Tuning a minibinder against a MoaD/ThiS family protein

The target is a MoaD/ThiS family protein from a Candidatus Bathyarchaeota archaeon.

Target sequence: MSFLYVVGRGAFRMRIRVEFVGQLREATGCGQTIVDIEKDSSLLDLVRALAKSYGAKFEERVFVIGTANEIVEDLSILLNGRVIPRDKASSTELNDNDTVVLMPEVII

Starting binder: SNEKIDKMIIKLLEDLSKIIKKSPEKISQKDRLLLKETAKAIFRKTKSQELKNKLIEFLYVPHKYLGV

The two are predicted to dock like this:
Amino acid sequence: MSFLYVVGRGAFRMRIRVEFVGQLREATGCGQTIVDIEKDSSLLDLVRALAKSYGAKFEERVFVIGTANEIVEDLSILLNGRVIPRDKASSTELNDNDTVVLMPEVII
Amino acid sequence: SNEKIDKMIIKLLEDLSKIIKKSPEKISQKDRLLLKETAKAIFRKTKSQELKNKLIEFLYVPHKYLGV
Repeated sequence: MSFLYVVGRGAFRMRIRVEFVGQLREATGCGQTIVDIEKDSSLLDLVRALAKSYGAKFEERVFVIGTANEIVEDLSILLNGRVIPRDKASSTELNDNDTVVLMPEVII
Repeated sequence: SNEKIDKMIIKLLEDLSKIIKKSPEKISQKDRLLLKETAKAIFRKTKSQELKNKLIEFLYVPHKYLGV
């Protein structure tokens, strides 16, 4: 990998801060992580990337069984402190250094 | 009207969130639990999606900064 390739790759990538609440902390083994993802990725793309990284226990808590694109209704997603409706996840763009909170509705 | 009341609650939630973030030590453990349970009760009863979303955002504040 040349220096120019590494620099160019950084220009097409973003870093997203992700915080896990409740049982998602147990499913991931951590309270927060930083995800390196392609520029122009949606909020849904981020959740898919997390499911790929953390495996079935995480996937079961965020996606409807048998789908990779239907977020469960009892998961709340906050982007920079604001709730994003789950049916808007695929159309919500992310920016570098955004903060995403995944919060199971068990707190309600 | 219900809309006026909802807007007043939203403003209160926003103000409380700022106070909790800035000075969490000023909120007693008893008051933290009361705030959480009150917010949950309002969430269960309201038909306003805007107020529901603000309540979810508010409930995250006590969890992160208040440990409840």

All structures and effects here come from a prediction model, not measurement, and real binding may differ.

Round 1 tried p.Asn53Trp/p.Tyr60Ile/p.Lys64Asn in the binder's third helix. Asn53 had rested on the target's Val83. Tyr60 had hydrogen-bonded to target Glu19 while lying against Val21, Leu78 and Val101, and Lys64 had formed a salt bridge with that same glutamate. Per the model, these substitutions probably lowered affinity, and no reliable pose emerged. Isoleucine cannot donate a side-chain hydrogen bond and asparagine has no charge, so poorer pairing with Glu19 was a plausible cause.

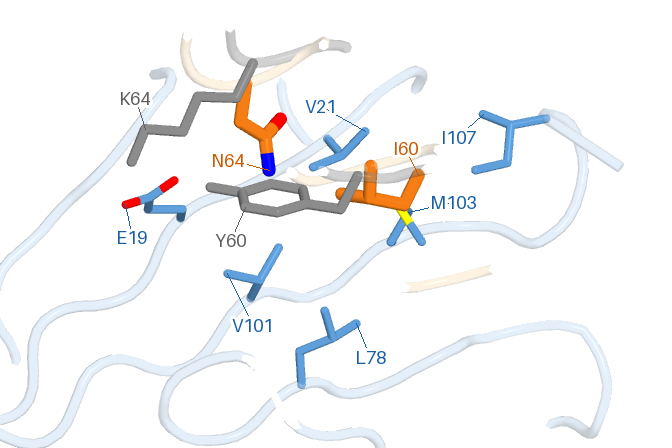
p.Tyr60Ile/p.Lys64Asn overlaid on the earlier pose near target Glu19, Val21, Leu78 and Val101, with old side chains gray, new ones orange and target residues blue. The close-ups each come from a single predicted structure, whose polar contacts are dashed; some don't hold up in repeat predictions, and the text doesn't count them.

Round 2 evaluated p.Lys36Leu/p.Asn53Leu/p.Tyr60Phe. Lys36, in the second helix, had only grazed target Ile107, while Asn53 and Tyr60 sat as before. The result was a predicted looser binder than the incumbent, still the starting design, and its placement was uncertain. Phenylalanine lacks the hydroxyl that reached target Glu19, which may have mattered.

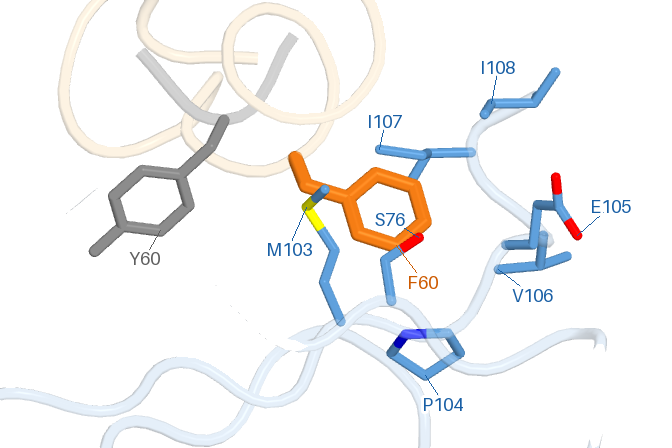
p.Tyr60Phe overlaid on the earlier pose, with target Ser76 and Met103 through Ile108.

Round 3 brought p.Lys40Arg/p.Lys54Arg. Lys40, in the second helix, had hydrogen-bonded to the backbone of target Ile107 and leaned on Ile107 and Ile108, at the chain's end. Lys54 had no lasting contact. Under this pair, predicted affinity moved upward, and the variant became the incumbent. Arg40 kept the backbone bond and the Ile108 contact, while Arg54 sat near target Arg82, a like charge. Arginine's guanidinium group may suit an exposed backbone, though neither substitution was tested alone.

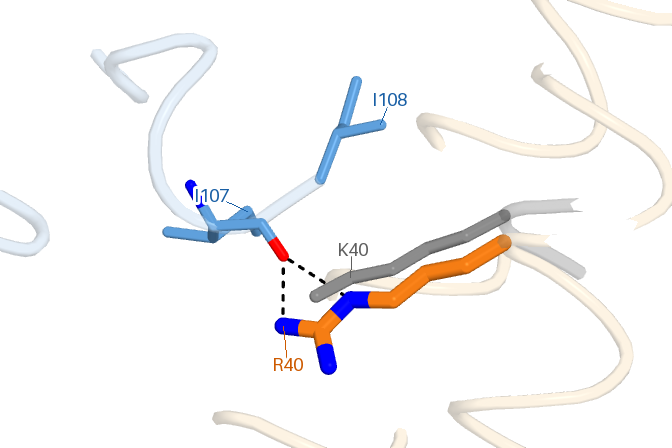
p.Lys40Arg beside target Ile107 and Ile108.

Round 4 was p.Ile56Met/p.Leu59Glu, both in the third helix. Ile56 had touched target Ser76 and Val83, and Leu59 had touched Ile108. Think of this pair as a large downgrade to predicted binding. The model could not settle on a pose. A charge beside a greasy isoleucine, or a flexible chain replacing a compact branched one, could have been responsible.

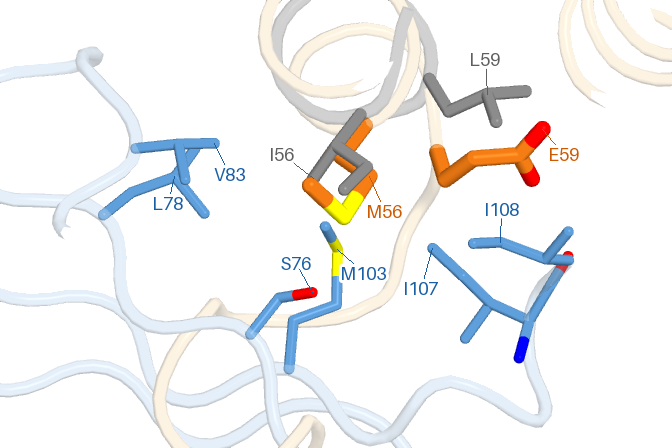
p.Ile56Met/p.Leu59Glu overlaid on the earlier pose near target Ser76, Val83 and Ile108.

Round 5 combined p.Arg40Lys/p.Arg54Lys/p.Ile56Lys. Arg40 had held the target's tail, Arg54 had been near target Arg82, and Ile56 had covered Ser76 and Val83. Compared with the incumbent, this produced far looser predicted binding and no dependable pose. The first two substitutions merely restored the starting residues, so suspicion fell on Lys56, which put a charge against a largely nonpolar surface.

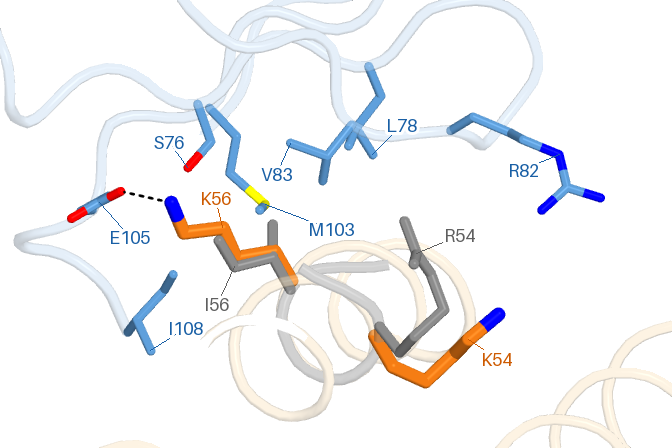
p.Ile56Lys/p.Arg54Lys with target Ser76, Leu78, Arg82 and Val83.

Round 6 tested p.Phe43Arg/p.Arg54Gln/p.His63Gln. Phe43 had lain against target Ile108, Arg54 near Arg82, and His63 against Val21. For this binder, predicted association was strongly disfavored relative to the incumbent, with no trustworthy pose. Removing rings from nonpolar contacts may have outweighed any relief of charge repulsion.

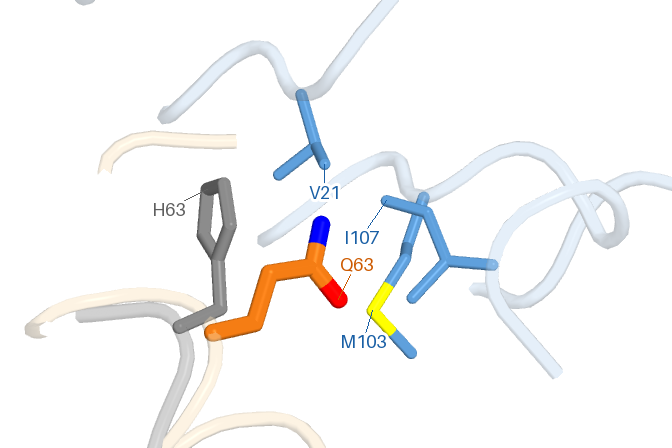
p.His63Gln with target Val21, Met103 and Ile107.

Round 7 introduced p.Phe43Tyr/p.Leu55Ile/p.Pro62Val. Phe43, in the second helix, had contacted target Ile108, while Leu55 and Pro62, in the third, had no persistent partner. Per the model, the trio probably boosted affinity greatly, and it became the incumbent. Tyr43 still met Ile108, and Ile55 and Val62 stayed clear of the target, so the contacts did not explain the gain. Proline interrupts helical hydrogen bonding, and replacing it may have steadied the helix carrying Tyr60 and Lys64.

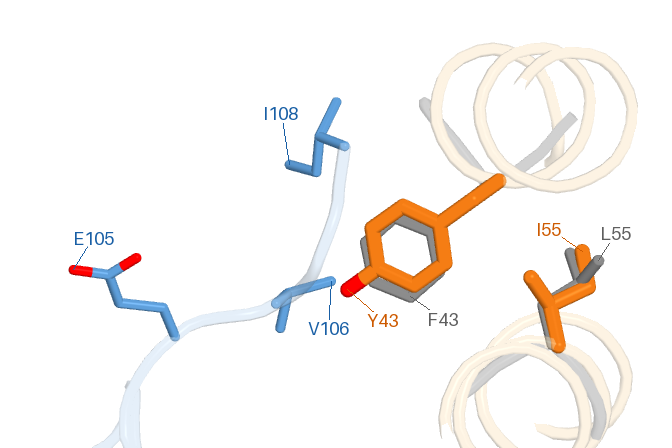
p.Phe43Tyr/p.Leu55Ile with target Glu105, Val106 and Ile108.

Round 8 evaluated p.Asp6Asn/p.Leu13Ala/p.Leu59Gly. Asp6 and Leu13, in the first helix, had no regular target contact, and by now neither did Leu59. The variant was predicted to bind about as tightly as the incumbent, which stayed. Gly59 just brushed target Ile107 and the others touched nothing consistently, suggesting that these side chains contributed little to this interface.

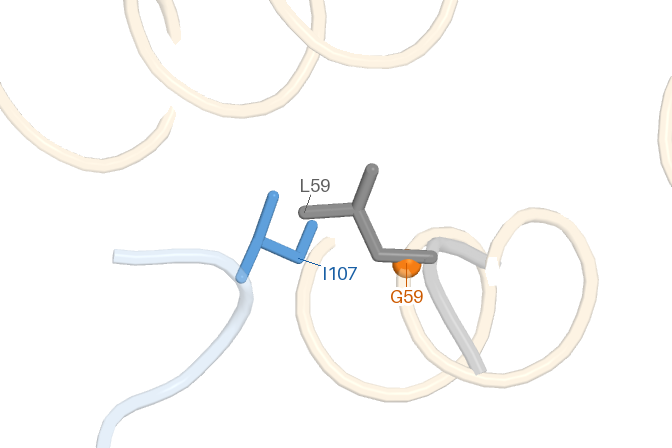
p.Leu59Gly near target Ile107.

Round 9 made p.Glu57Asp/p.Leu59Val/p.Lys64Pro. Glu57 had lain along the target's Gly81, Arg82 and Val83 loop, hydrogen-bonding to the Val83 backbone. Leu59 had been free, and Lys64 paired with target Glu19. Under these substitutions, predicted affinity moved sharply downward, and the pose became uncertain. Proline could not form the salt bridge and may have distorted the helix, while aspartate shortened the reach toward the loop.

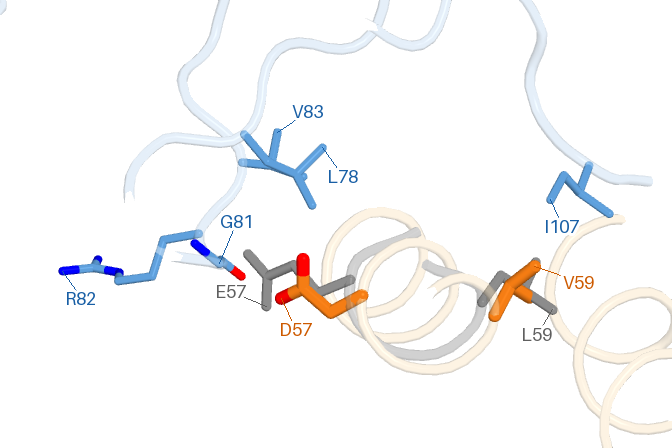
p.Glu57Asp/p.Leu59Val overlaid on the earlier pose near target Gly81, Arg82, Val83 and Ile107.

Round 10 was p.Arg40Tyr/p.Arg44Phe/p.Asn53Ile. In the incumbent, Arg40 had pressed on target Ile108 and bonded to its backbone, Arg44 had no stable partner, and Asn53 touched Val83. This set amounted to a downgrade in predicted binding. Tyr40 met target Val106 and bonded to the Ile107 backbone, Phe44 met Glu105 and Val106, and Ile53 stayed on Val83. Binder Lys36 and His63 also picked up Ile107, but Tyr43 lost Ile108. The added contacts apparently did not compensate for releasing that terminal residue.

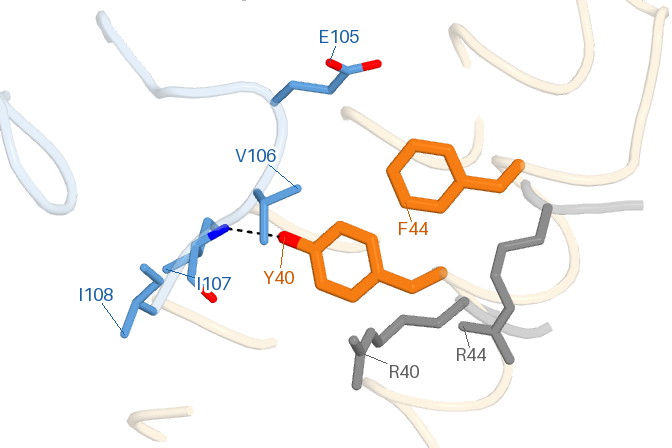
p.Arg40Tyr/p.Arg44Phe with target Glu105 through Ile108.

Round 11 paired p.Glu57Asp/p.Leu59Ile. Glu57 had spanned target Gly81 to Val83, and Leu59 had no steady contact. Compared with the incumbent, the pair produced looser predicted binding. Asp57 kept the Val83 backbone bond and touched Arg82, but no longer packed against Gly81 or Val83. Ile59 reached target Ile108. Glutamate's extra methylene probably helped it cover the loop.

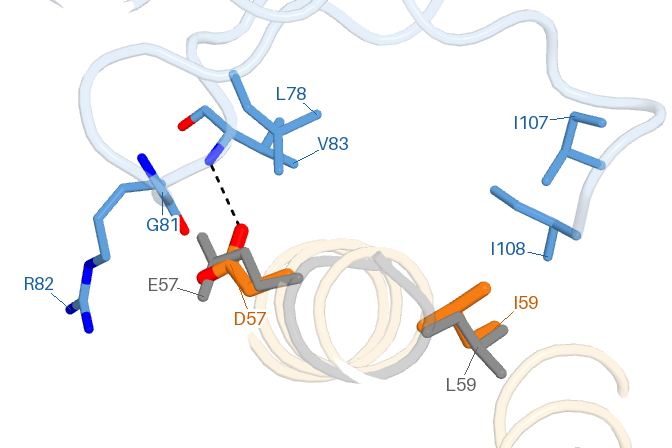
p.Glu57Asp/p.Leu59Ile with target Gly81, Arg82, Val83 and Ile108.

Round 12 tried p.Arg40Leu/p.Glu57Gln, at the residues that had bonded to the backbones of target Ile108 and Val83, respectively. For this binder, predicted association was heavily disfavored. Leu40 lost touch with the target, and Gln57 bonded to the Gly81 backbone instead. Binder Ile56 gained target Ser76, but Tyr60 left Leu78 and the Lys64 salt bridge with Glu19 disappeared. Changing both backbone anchors seemed to unsettle the wider interface.

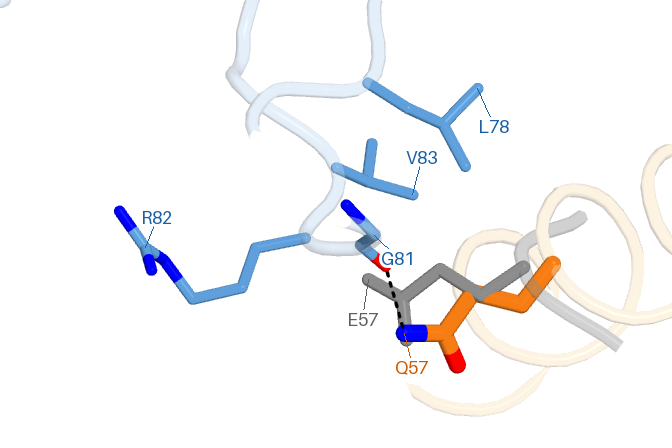
p.Glu57Gln with target Leu78, Gly81, Arg82 and Val83.

Round 13 tested p.Tyr43Phe/p.Asn53Gln/p.Tyr60Gln. Tyr43 had touched target Ile108, and Asn53 had touched Val83. Tyr60 had bonded to Glu19 while covering Leu78, Val101 and Met103 on the target's strands. Per the model, affinity probably fell steeply, and no convincing pose remained. Glutamine can hydrogen-bond but offers no ring for that hydrophobic patch, a likely contributor.

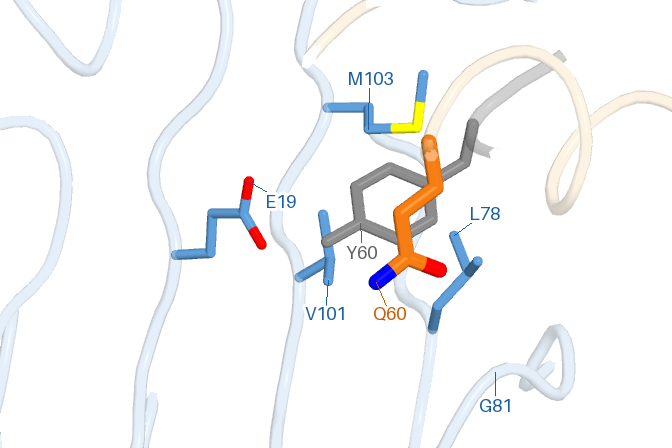
p.Tyr60Gln with target Glu19, Leu78, Val101 and Met103.

Round 14 evaluated p.Asn53Val/p.Glu57Arg/p.Tyr60Phe. Asn53 and Glu57 had engaged the target's Val83 loop, and Tyr60 had engaged Glu19 and the hydrophobic patch. The result was a far looser predicted binder, without a well-defined pose. Arg57 would bring positive charge toward target Arg82, and Phe60 would forfeit the Glu19 bond. Either could have hurt.

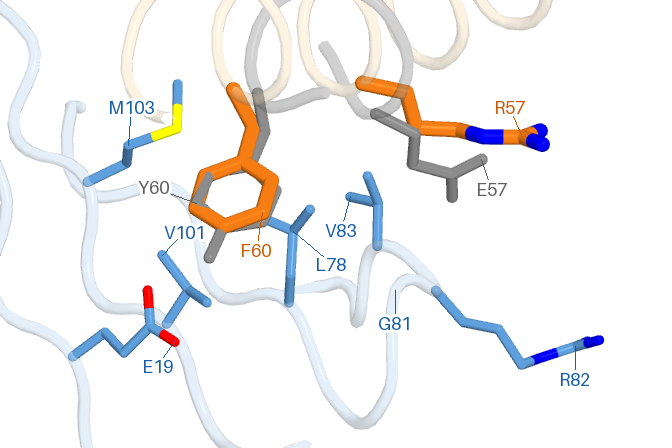
p.Tyr60Phe/p.Glu57Arg with target Glu19, Leu78, Arg82 and Val83.

Round 15 made p.Ile56Asn/p.Glu57Trp. Both original residues had rested on target Val83, with Glu57 also bonding to its backbone and touching Gly81 and Arg82. Under this pair, predicted affinity dropped a long way, and the model found no secure placement. Asparagine offered less nonpolar surface, and bulky tryptophan could not accept a hydrogen bond as the carboxylate could.

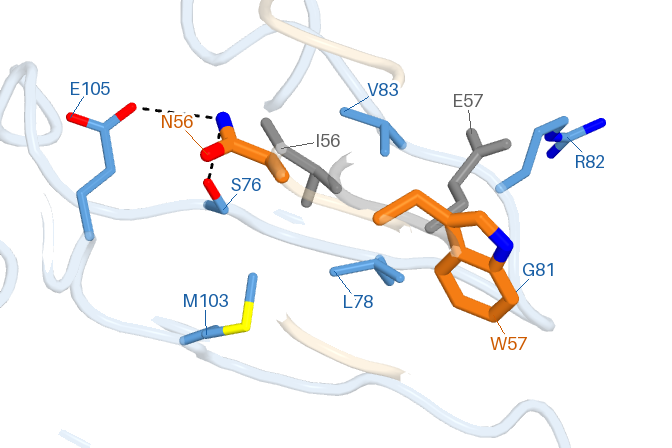
p.Ile56Asn/p.Glu57Trp with target Ser76, Gly81, Arg82 and Val83.

Round 16 was p.Arg40Tyr/p.Glu57Tyr/p.His63Phe. Arg40 had held target Ile108, Glu57 had held the Val83 loop, and His63 had skimmed Val21. Think of these as a major downgrade to predicted binding. Tyr40 bonded to the target's Val106 backbone and touched Val106 and Ile108. Tyr57 met Leu78 and Gly81 without the Val83 bond, and Phe63 met Val21, Met103 and Val106. Binder Lys36 gained Ile108, but Tyr43 lost it and Tyr60 lost Leu78. The new rings appeared to displace more useful contacts.

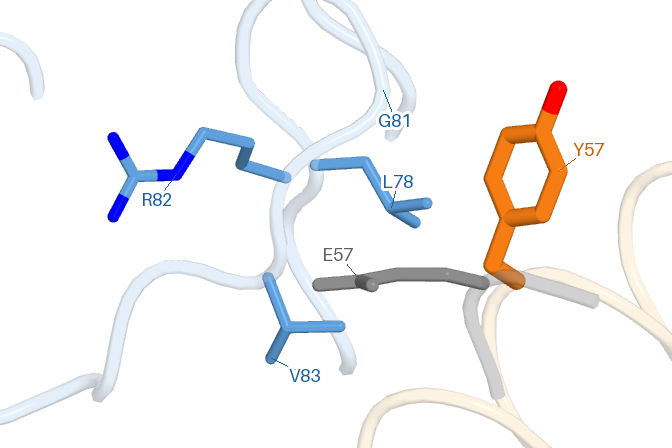
p.Glu57Tyr with target Leu78, Gly81, Arg82 and Val83.

Round 17 combined p.Leu59Phe/p.Tyr60Phe/p.Lys64Gln. Leu59 had been unengaged, while Tyr60 and Lys64 had both bonded to target Glu19, with Tyr60 also covering the hydrophobic patch. Compared with the incumbent, this produced much looser predicted binding. Phe59 reached target Ile108 and Phe60 covered Val21, Leu78, Val101 and Met103, but Gln64 scarcely reached Glu19. With the packing preserved, the lost polar bonds to Glu19 were the likeliest explanation.

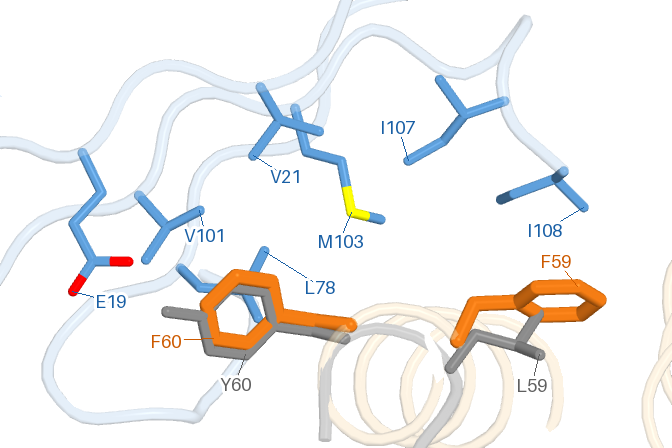
p.Tyr60Phe/p.Leu59Phe with target Glu19, Leu78, Met103 and Ile108.

Round 18 tried p.Tyr43Phe/p.Arg44Lys. Tyr43 had lain on target Ile108, and Arg44 had no lasting contact. For this binder, predicted association was on par with the incumbent, which was retained. Phe43 still met Ile108 and Lys44 stayed free. The ring seemed sufficient, suggesting that the gain in round 7 owed more to Ile55 or Val62 than to the new hydroxyl.

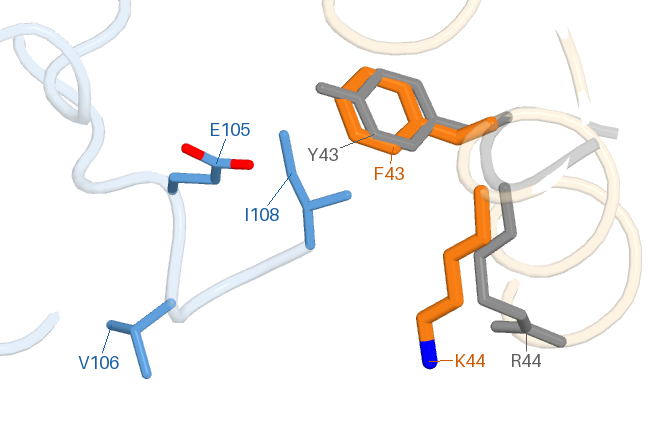
p.Tyr43Phe/p.Arg44Lys with target Glu105, Val106 and Ile108.

Round 19 tested p.Lys36Ser/p.Arg40Leu/p.Leu59Phe. Lys36 had lightly touched target Ile107, Arg40 had both packed against and bonded to Ile108, and Leu59 had been free. Per the model, the set probably lowered affinity. Ser36 made no consistent contact, while Leu40 and Phe59 both touched Ile108. Nonpolar contact apparently could not replace arginine's backbone hydrogen bond.

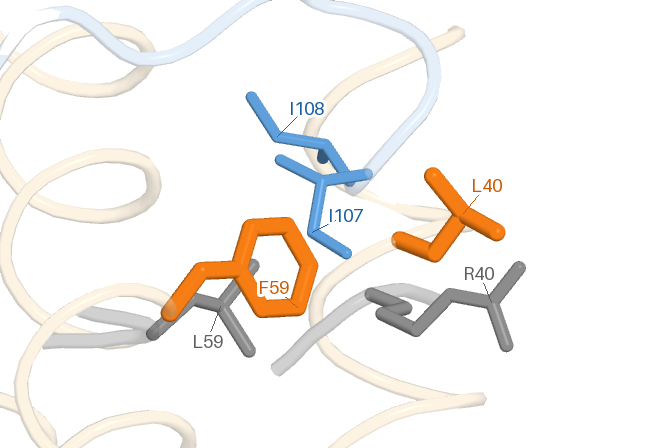
p.Arg40Leu/p.Leu59Phe with target Ile107 and Ile108.

The best design overall was the one from round 7, carrying p.Lys40Arg/p.Phe43Tyr/p.Lys54Arg/p.Leu55Ile/p.Pro62Val. It was predicted to bind far better than the start, with a confidently modelled interface.

Final binder: SNEKIDKMIIKLLEDLSKIIKKSPEKISQKDRLLLKETARAIYRKTKSQELKNRIIEFLYVVHKYLGV

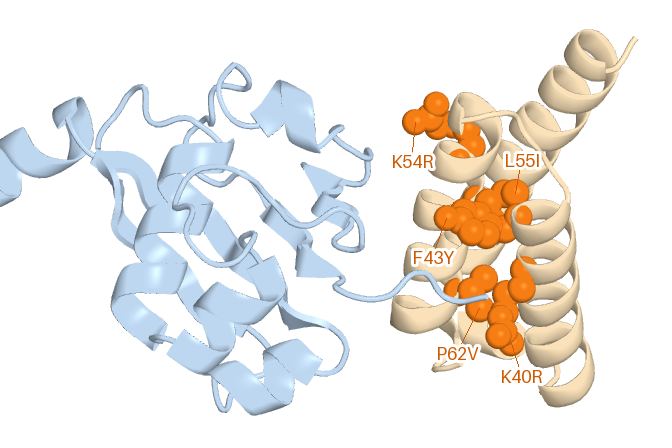
The final complex, with the target pale blue, the binder pale orange and side chains that differ from the start as orange spheres.

The predictions favored a binder that held this target in three places. On the strands, they favored Tyr60, with its ring over target Leu78, Val101 and Met103 and its hydroxyl on Glu19, backed by a positive Lys64. At the target's Gly81 to Val83 loop, they favored Glu57 for its length and backbone hydrogen bond, with nonpolar Ile56 and small Asn53 against Val83. At the tail, they favored Arg40 bonding to the backbone and either tyrosine or phenylalanine at binder position 43 against target Ile108. Away from the contacts, Ile55 and Val62 were worth keeping together.

Since substitutions always came in groups, these preferences are inferences. The predictions argued against giving up the bonds to target Glu19, putting polar or charged residues at binder position 56, replacing Glu57, or introducing proline at 64. Extra hydrophobic contacts never made up for lost anchors in the modelled complexes.